# Swapping residues in a nanobody against proteasome assembly chaperone 3

The target is proteasome assembly chaperone 3 from Chironomidae, possibly just one domain of it.

Target sequence: MPTNNEAFEYLEAFEISGEHTEFVVQKFQNRTLIIITQFNKIGNFYTVKNQVFNDQNALASRSTQIFDIQQKFGPQSIEIEGAVRYLMNFIDTSHEILISLSLKNPEEIEKEILDKIKDVLTKISVLMK

Starting nanobody, numbered sequentially along the chain: QVQLQESGGGLVQPGGSLRLSCAASGRFSIMLLMSWFRQAPGKEREFVAVATMDGSVAFYADSVQGRFTVSRDDAKNTVYLQMNSLKPEDTAVYYCAILLRNDERRLAKYWGQGTQVTVSS

Backbone model:
Amino acid sequence: MPTNNEAFEYLEAFEISGEHTEFVVQKFQNRTLIIITQFNKIGNFYTVKNQVFNDQNALASRSTQIFDIQQKFGPQSIEIEGAVRYLMNFIDTSHEILISLSLKNPEEIEKEILDKIKDVLTKISVLMK
Amino acid sequence: QVQLQESGGGLVQPGGSLRLSCAASGRFSIMLLMSWFRQAPGKEREFVAVATMDGSVAFYADSVQGRFTVSRDDAKNTVYLQMNSLKPEDTAVYYCAILLRNDERRLAKYWGQGTQVTVSS
């Protein structure tokens, strides 16, 4: 019998600001794997955990998300970590995320590029529900 | 078209070891990332391990950290999962998945048919 294929898997490519950009997303019971790359390599991985605060003095409808982001290999990049932090607001983080974000210009990330990546992640978030 | 074949599963007592293999065949230019996941009957797929093919990065699920190790043999287009100190909870069908660039330089992901691992007295 074929295995049950209900586990989410997304694999698509887009041209984002003139750059071939590839997205791979796979959800497991215990983790979500995300790969976003604009060239032939996969960069360093980050782990992302959503730290949910239960503030008894505040309305439960407030959507405050605090992410614990740890780079797991290679040289640090405050620009890429910031991009990861921004992007995690647009996808389900109830499971720990293992993400690799490999951009051509990691030292100077244009907002337009991030917004287009965000739009793709928002679409993926809808597909995952 | 690429095909992956897992092998090396079997029945083993708790505390034992197995080494799973995942051999890739077909047309592709380069493998980028390997991953292992497993599925027990009636459960969702569980992440086990992921590693870059250049060896720079490897991550493991908490439940297998320190017991399982990924490796590769580039000459044979084969990736491995060494499983030590096996527990009954490790019983599952194990799958490998490879993210690669095909011969048209497009990203593609493939997985195999799985190999059964059973840890029981």

Every structure and binding effect described here is computed, not measured.

## Design 1: Gly55Ala

Gly55Ala comes out ahead of the starting nanobody in the prediction. Neither residue at this CDR2 position holds a steady contact with the target, and contacts with target Ala7, Glu9 and Phe45 are lost elsewhere, so the interface does not explain the gain. Alanine may help by restricting the loop's flexibility. This becomes the working design.

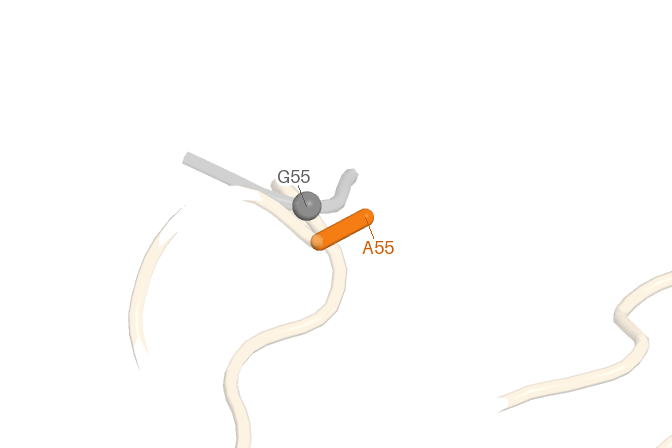
Gly55Ala, with the old residue in gray and the new in orange; target residues, otherwise blue, are too distant to be drawn. Dashes in these pictures mark polar contacts in a single prediction; the description keeps to bonds found in a majority of the models.

## Design 2: Met31Ile/Ala55Pro/Ala108Gly

With Met31Ile/Ala55Pro/Ala108Gly, predicted binding is reduced. Binder positions 31 and 55 have no lasting target contact before or after, and position 108 still only grazes target Leu11. Elsewhere, framework Arg45 loses its backbone hydrogen bond to target Gln29, and CDR3 Leu107 leaves target Leu11. These indirect losses may be the cause, but no single swap can be blamed.

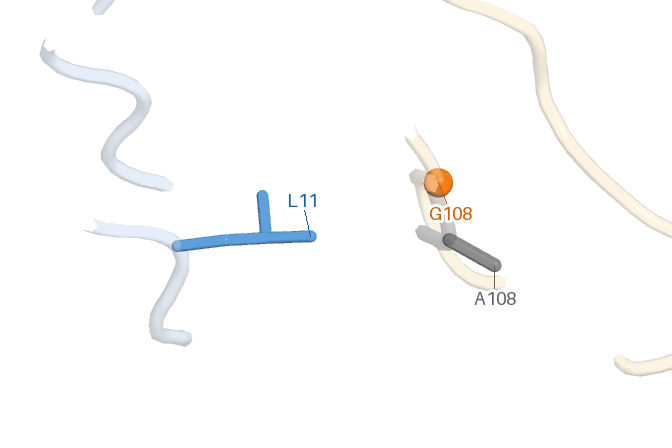
Ala108Gly beside target Leu11.

## Design 3: Thr52Ser/Leu99Tyr/Ala108Gly

Thr52Ser/Leu99Tyr/Ala108Gly is a poorer predicted binder than the working design. In CDR3, Tyr99 keeps leucine's contact with target Val24 and adds a hydrogen bond to target Gln26. In CDR2, however, Ser52 lacks threonine's methyl group and loses target Phe45, as does binder Phe59. The new bond may not make up for the lost nonpolar contact.

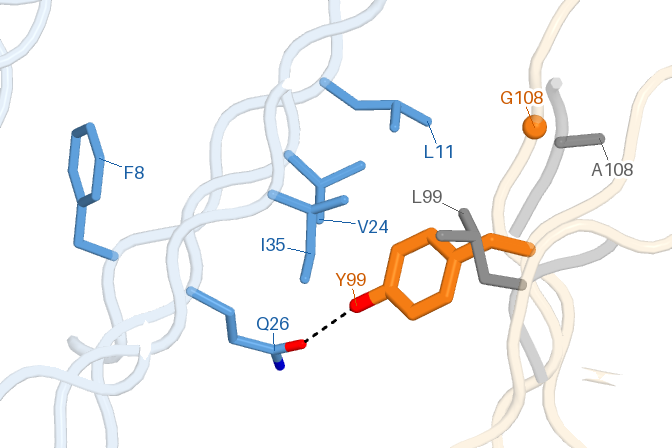
Leu99Tyr and Ala108Gly with target Leu11, Val24 and Gln26.

## Design 4: Leu32Val/Leu33Trp/Arg105Tyr

The predicted effect of Leu32Val/Leu33Trp/Arg105Tyr is negative. In CDR1, Val32 settles against target Ile42, and Trp33 adds target Leu33 and Leu98 to leucine's contacts with Ile35 and Phe45. CDR3 Tyr105, like the arginine, only brushes target Asn40. More contact is not automatically better: the bulky tryptophan may fit awkwardly, though the contacts reveal no clear cause.

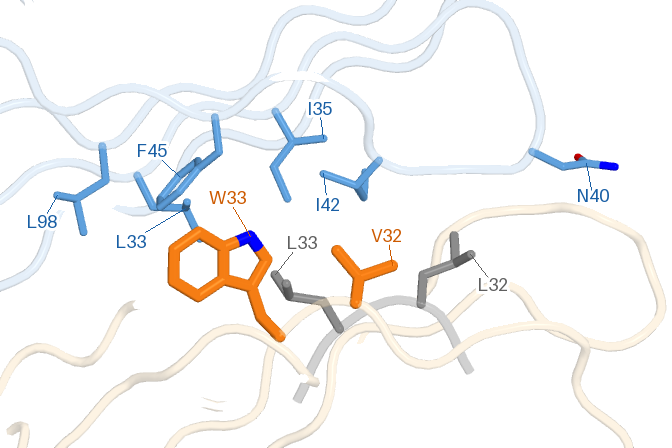
Leu33Trp and Leu32Val among target Leu33, Ile35, Ile42, Phe45 and Leu98.

## Design 5: Thr52Phe/Arg101Leu/Leu107Asn

Thr52Phe/Arg101Leu/Leu107Asn falls far behind in the prediction, and the nanobody can no longer be placed reliably. In the working design, CDR3 Arg101 forms a salt bridge with target Glu22 and a hydrogen bond to target Asn40, neither of which a leucine side chain can make. The other swaps put a polar group where binder Leu107 meets target Leu11 and a large ring where binder Thr52 meets target Phe45. Any of these could contribute.

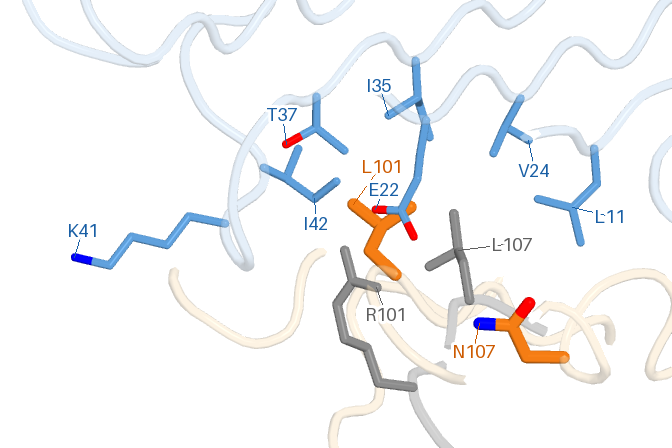
Arg101Leu and Leu107Asn laid onto the earlier pose, near target Leu11, Glu22 and Val24.

## Design 6: Ala108Gly

Ala108Gly alone leaves predicted binding essentially unchanged and is not kept. Either CDR3 residue merely skims target Leu11, so the methyl group seems dispensable. This suggests that designs 2 and 3 suffer from their other swaps.

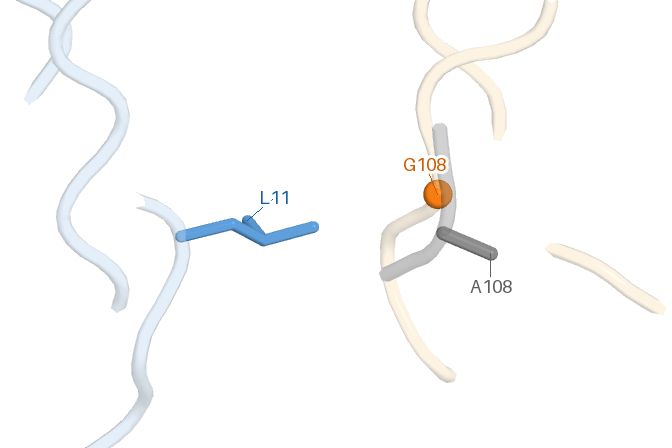
Ala108Gly next to target Leu11.

## Design 7: Val50Ile/Val57Ile/Ile98Tyr

Val50Ile/Val57Ile/Ile98Tyr comes out about level in the prediction. In CDR2, the longer Ile50 rests on target Leu33 and Leu98, where valine hardly reached, while Ile57 preserves the contact with target Phe73. CDR3 Tyr98 loses a faint touch on target Phe8. The added bulk brings no net benefit, and the working design stands.

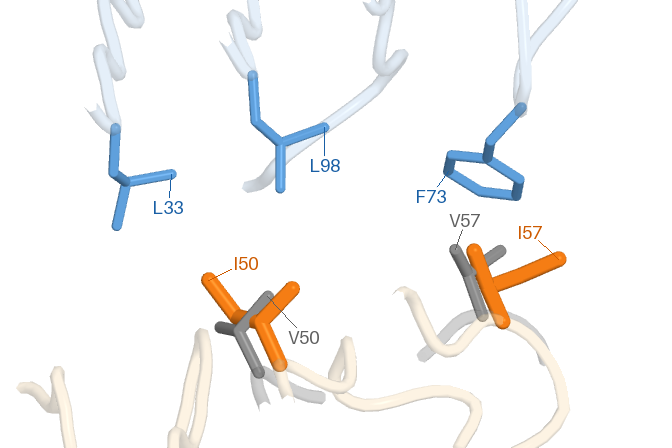
Val50Ile and Val57Ile with target Leu33, Phe73 and Leu98.

## Design 8: Met53Leu/Leu99Ile/Asn102Leu

Met53Leu/Leu99Ile/Asn102Leu reduces predicted binding. CDR3 Ile99 retains target Val24 and also reaches target Leu11, while binder positions 53 and 102 remain without a steady partner. The contacts leave this decline unexplained.

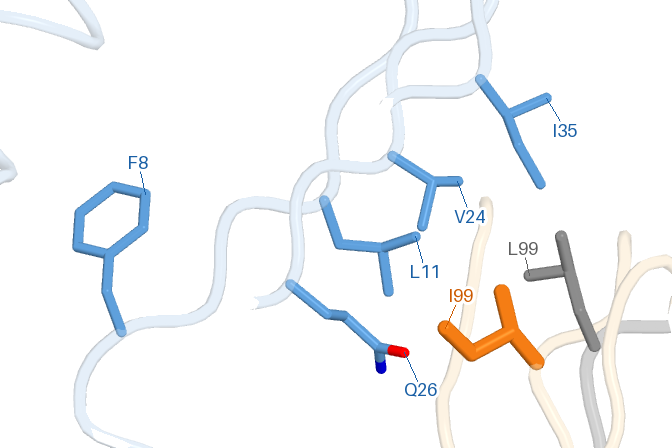
Leu99Ile near target Leu11, Val24 and Gln26.

## Design 9: Leu32Phe/Asp54Met/Phe59Met

Leu32Phe/Asp54Met/Phe59Met is a far poorer predicted binder, and its pose shifts. CDR2 Phe59 lies against target Phe45, Lys72 and Leu98; methionine keeps only Leu98 of these and meets target Phe28, Arg31 and Leu33 instead. Binder Phe32 now contacts target Thr37 and Ile42, and binder Met54 contacts target Phe73, but the framework loses its backbone hydrogen bonds to target Gln29 and Asn30. The rigid Phe59 ring may help set the orientation, although the other swaps could also drive the shift.

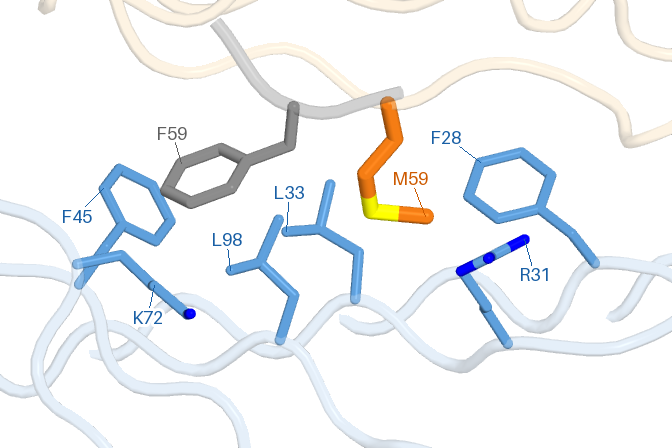
Phe59Met amid target Phe28, Arg31, Leu33, Phe45, Lys72 and Leu98.

## Design 10: Val57Leu/Phe59Met/Arg101Ala

Predicted binding is greatly reduced by Val57Leu/Phe59Met/Arg101Ala, and no trustworthy arrangement of the complex emerges. The binder gives up both the Phe59 ring and the Arg101 charge that pairs with target Glu22, while enlarging residue 57 beside target Phe73. Disturbing CDR2 and CDR3 together plausibly leaves too little to hold it in place.

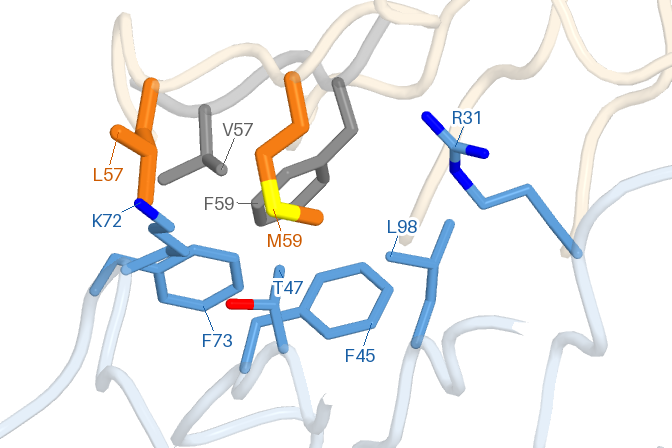
Phe59Met and Val57Leu with target Phe45, Lys72, Phe73 and Leu98.

## Design 11: Thr52Ile/Ser56Gly/Asp103Glu

With Thr52Ile/Ser56Gly/Asp103Glu, predicted binding is improved. Where CDR2 Thr52 contacts only target Phe45, isoleucine spans target Ile42, Phe45 and Phe73. Binder Gly56 gives up a marginal contact with that last ring, and CDR3 position 103 stays off the interface. A fully nonpolar side chain in this hydrophobic patch is the likeliest reason, though it is not tested alone. All three swaps enter the working design.

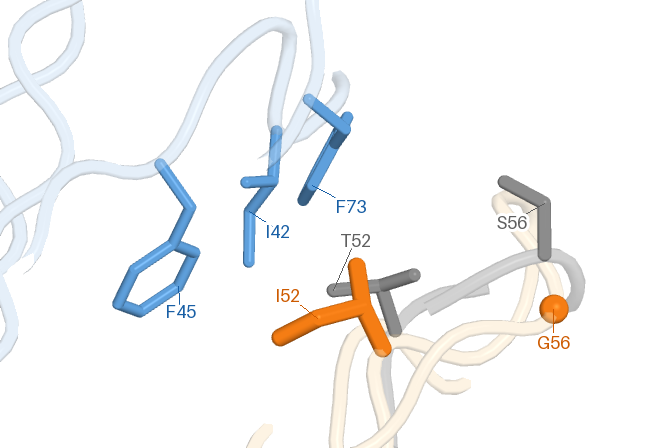
Thr52Ile and Ser56Gly beside target Ile42, Phe45 and Phe73.

## Design 12: Arg101Asn

Arg101Asn comes out behind in the prediction. The CDR3 arginine pairs with target Glu22, lies along target Asn40 and hydrogen-bonds to the backbone of target Phe39 and Asn40. The short, neutral asparagine retains only the bond to Asn40. As a lone swap, this ties the loss to position 101, where charge and reach probably both matter.

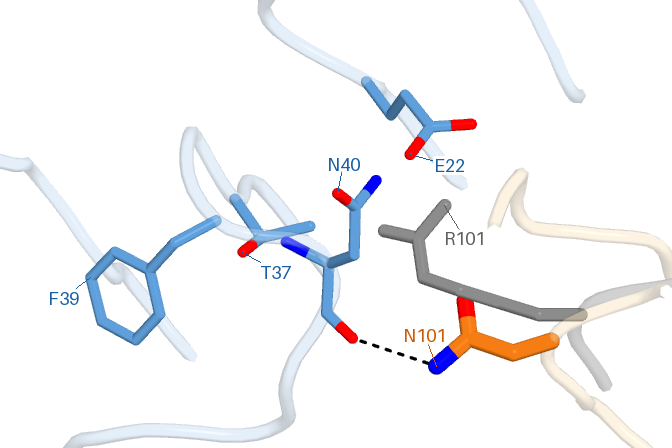
Arg101Asn with target Glu22, Thr37, Phe39 and Asn40.

## Design 13: Asp54Thr/Ala55Tyr/Arg101Tyr

Asp54Thr/Ala55Tyr/Arg101Tyr has a negative predicted effect. In CDR2, Thr54 stays peripheral, and Tyr55 extends from target Phe73 to Gly43 and Gly74. Binder Tyr101 contacts and hydrogen-bonds to target Glu22 and Asn40, but forms no salt bridge. The result fits a preference for positive charge there, with the CDR2 swaps as possible contributors.

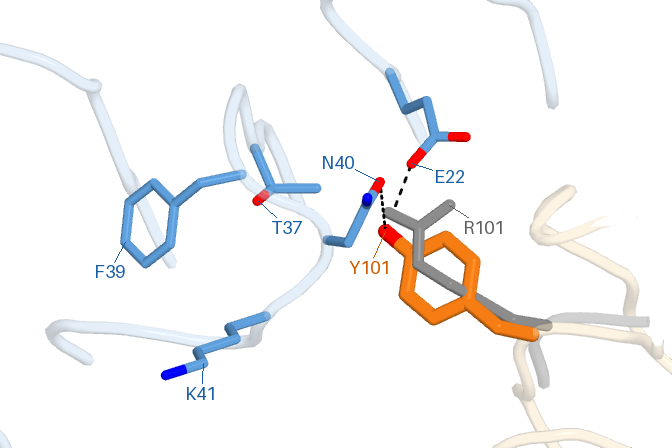
Arg101Tyr near target Glu22, Phe39 and Asn40.

## Design 14: Ala55Pro

After Ala55Pro, predicted binding is about the same. Proline sits against target Phe73 just as the CDR2 alanine now does, so either small nonpolar residue appears to serve. A salt bridge forms between binder Lys109 and target Glu9 without evident benefit. The working design keeps alanine.

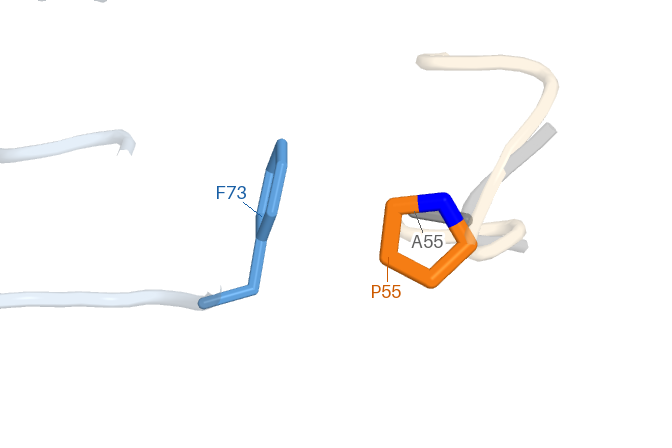
Ala55Pro beside target Phe73.

## Design 15: Asp54Glu/Ala55Pro/Tyr110Asp

Asp54Glu/Ala55Pro/Tyr110Asp is a better predicted binder and becomes the working design. Binder residue 54 trades glancing contacts with target Lys41 and Ile42 for one with Phe73, Pro55 stays on that ring, and CDR3 position 110 has no stable partner either way. Elsewhere, binder Leu33 meets target Leu33, framework Arg45 meets target Phe8, and binder Lys109 pairs with target Glu9. Proline and that salt bridge bring no gain in design 14, so Glu54, Asp110 or the combination presumably helps indirectly.

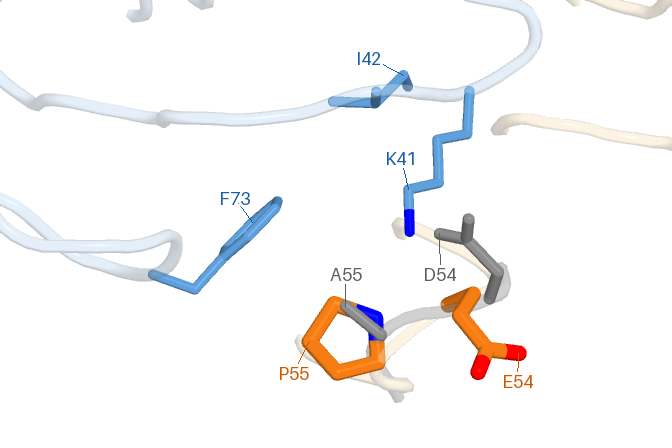
Ala55Pro and Asp54Glu with target Lys41, Ile42 and Phe73.

## Design 16: Leu33Val/Pro55Ala/Arg105Gly

Leu33Val/Pro55Ala/Arg105Gly lands far behind in the prediction. CDR1 Leu33 presses against target Leu33 and Ile42, which the shorter valine scarcely reaches. Binder Ala55 keeps target Phe73, but binder Ile52 and Val57 lose it, and the backbone bond to target Gln29 disappears. A gap at binder position 33 is a plausible cause, though CDR3 Gly105, which loses a light touch on target Asn40, could also loosen its loop.

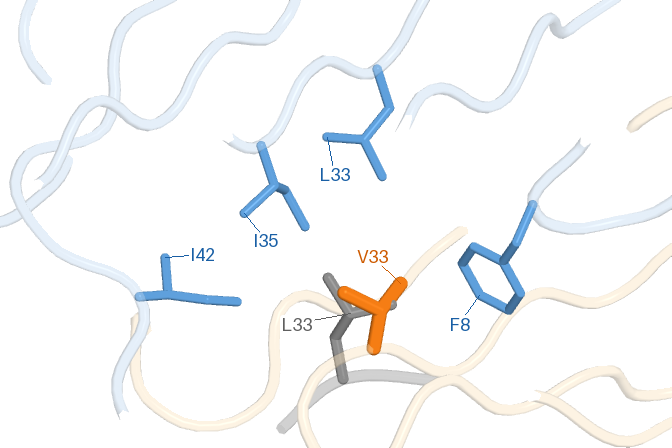
Binder Leu33Val with target Phe8, Leu33, Ile35 and Ile42.

## Design 17: Leu33Arg/Phe59Gly/Leu107Arg

For Leu33Arg/Phe59Gly/Leu107Arg, the predicted effect is strongly negative, and the binder's placement becomes uncertain. Arginines replace the leucines that cover target Leu33, Ile42 and Leu11, while glycine removes the ring lying against target Phe45, Thr47, Lys72 and Leu98. Burying charges and opening a cavity are both likely to be costly, but their shares cannot be separated.

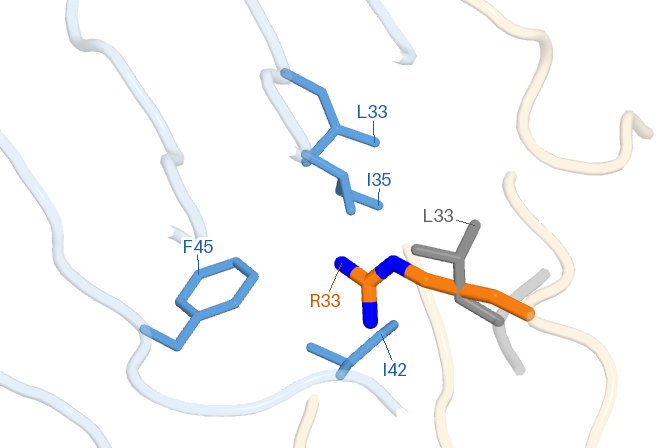
Binder Leu33Arg laid onto the earlier pose, near target Leu33, Ile35, Ile42 and Phe45.

## What the predictions favor

Design 15 is the best overall and a far better predicted binder than the start. It carries Thr52Ile/Asp54Glu/Gly55Pro/Ser56Gly/Asp103Glu/Tyr110Asp, and its interface is modelled with confidence.

Final sequence: QVQLQESGGGLVQPGGSLRLSCAASGRFSIMLLMSWFRQAPGKEREFVAVAIMEPGVAFYADSVQGRFTVSRDDAKNTVYLQMNSLKPEDTAVYYCAILLRNEERRLAKDWGQGTQVTVSS

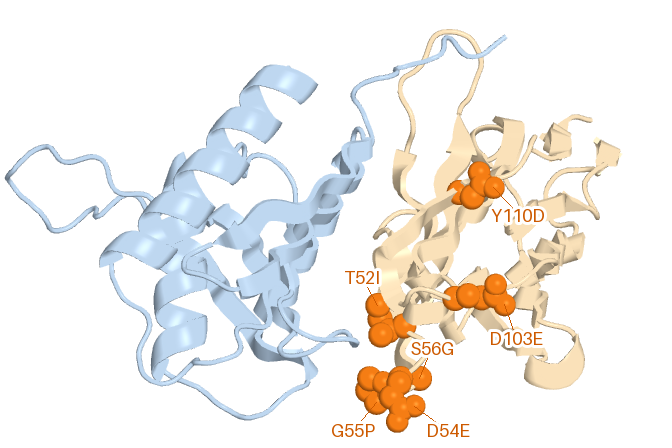
The whole final complex, with the target pale blue, the binder pale orange and side chains that differ from the start as orange spheres.

The predictions favor well-sized nonpolar side chains over the target patch formed by Leu33, Ile42, Phe45, Phe73 and Leu98. The binder supplies leucine at 33, isoleucine at 52, alanine or proline at 55, valine at 57 and phenylalanine at 59.

In CDR3, the clearest preference is for a long, positive side chain at 101, with arginine reaching target Glu22 and the backbone of target Phe39 and Asn40. Binder Leu99 and Leu107 cover target Val24 and Leu11. The framework takes part too: Phe37, Arg45 and Phe47 gather around target Phe28, and the latter two form backbone hydrogen bonds to target Gln29 and Asn30.

The predictions argue against neutral replacements for Arg101. Less directly, because those swaps come in groups, they also disfavor removing the Phe59 ring, resizing binder Leu33, replacing Leu99, and putting polar or charged groups at binder position 33 or 107. Extra contacts alone are a poor guide, and the favored designs keep these central residues while adjusting CDR2 and the edges of the interface.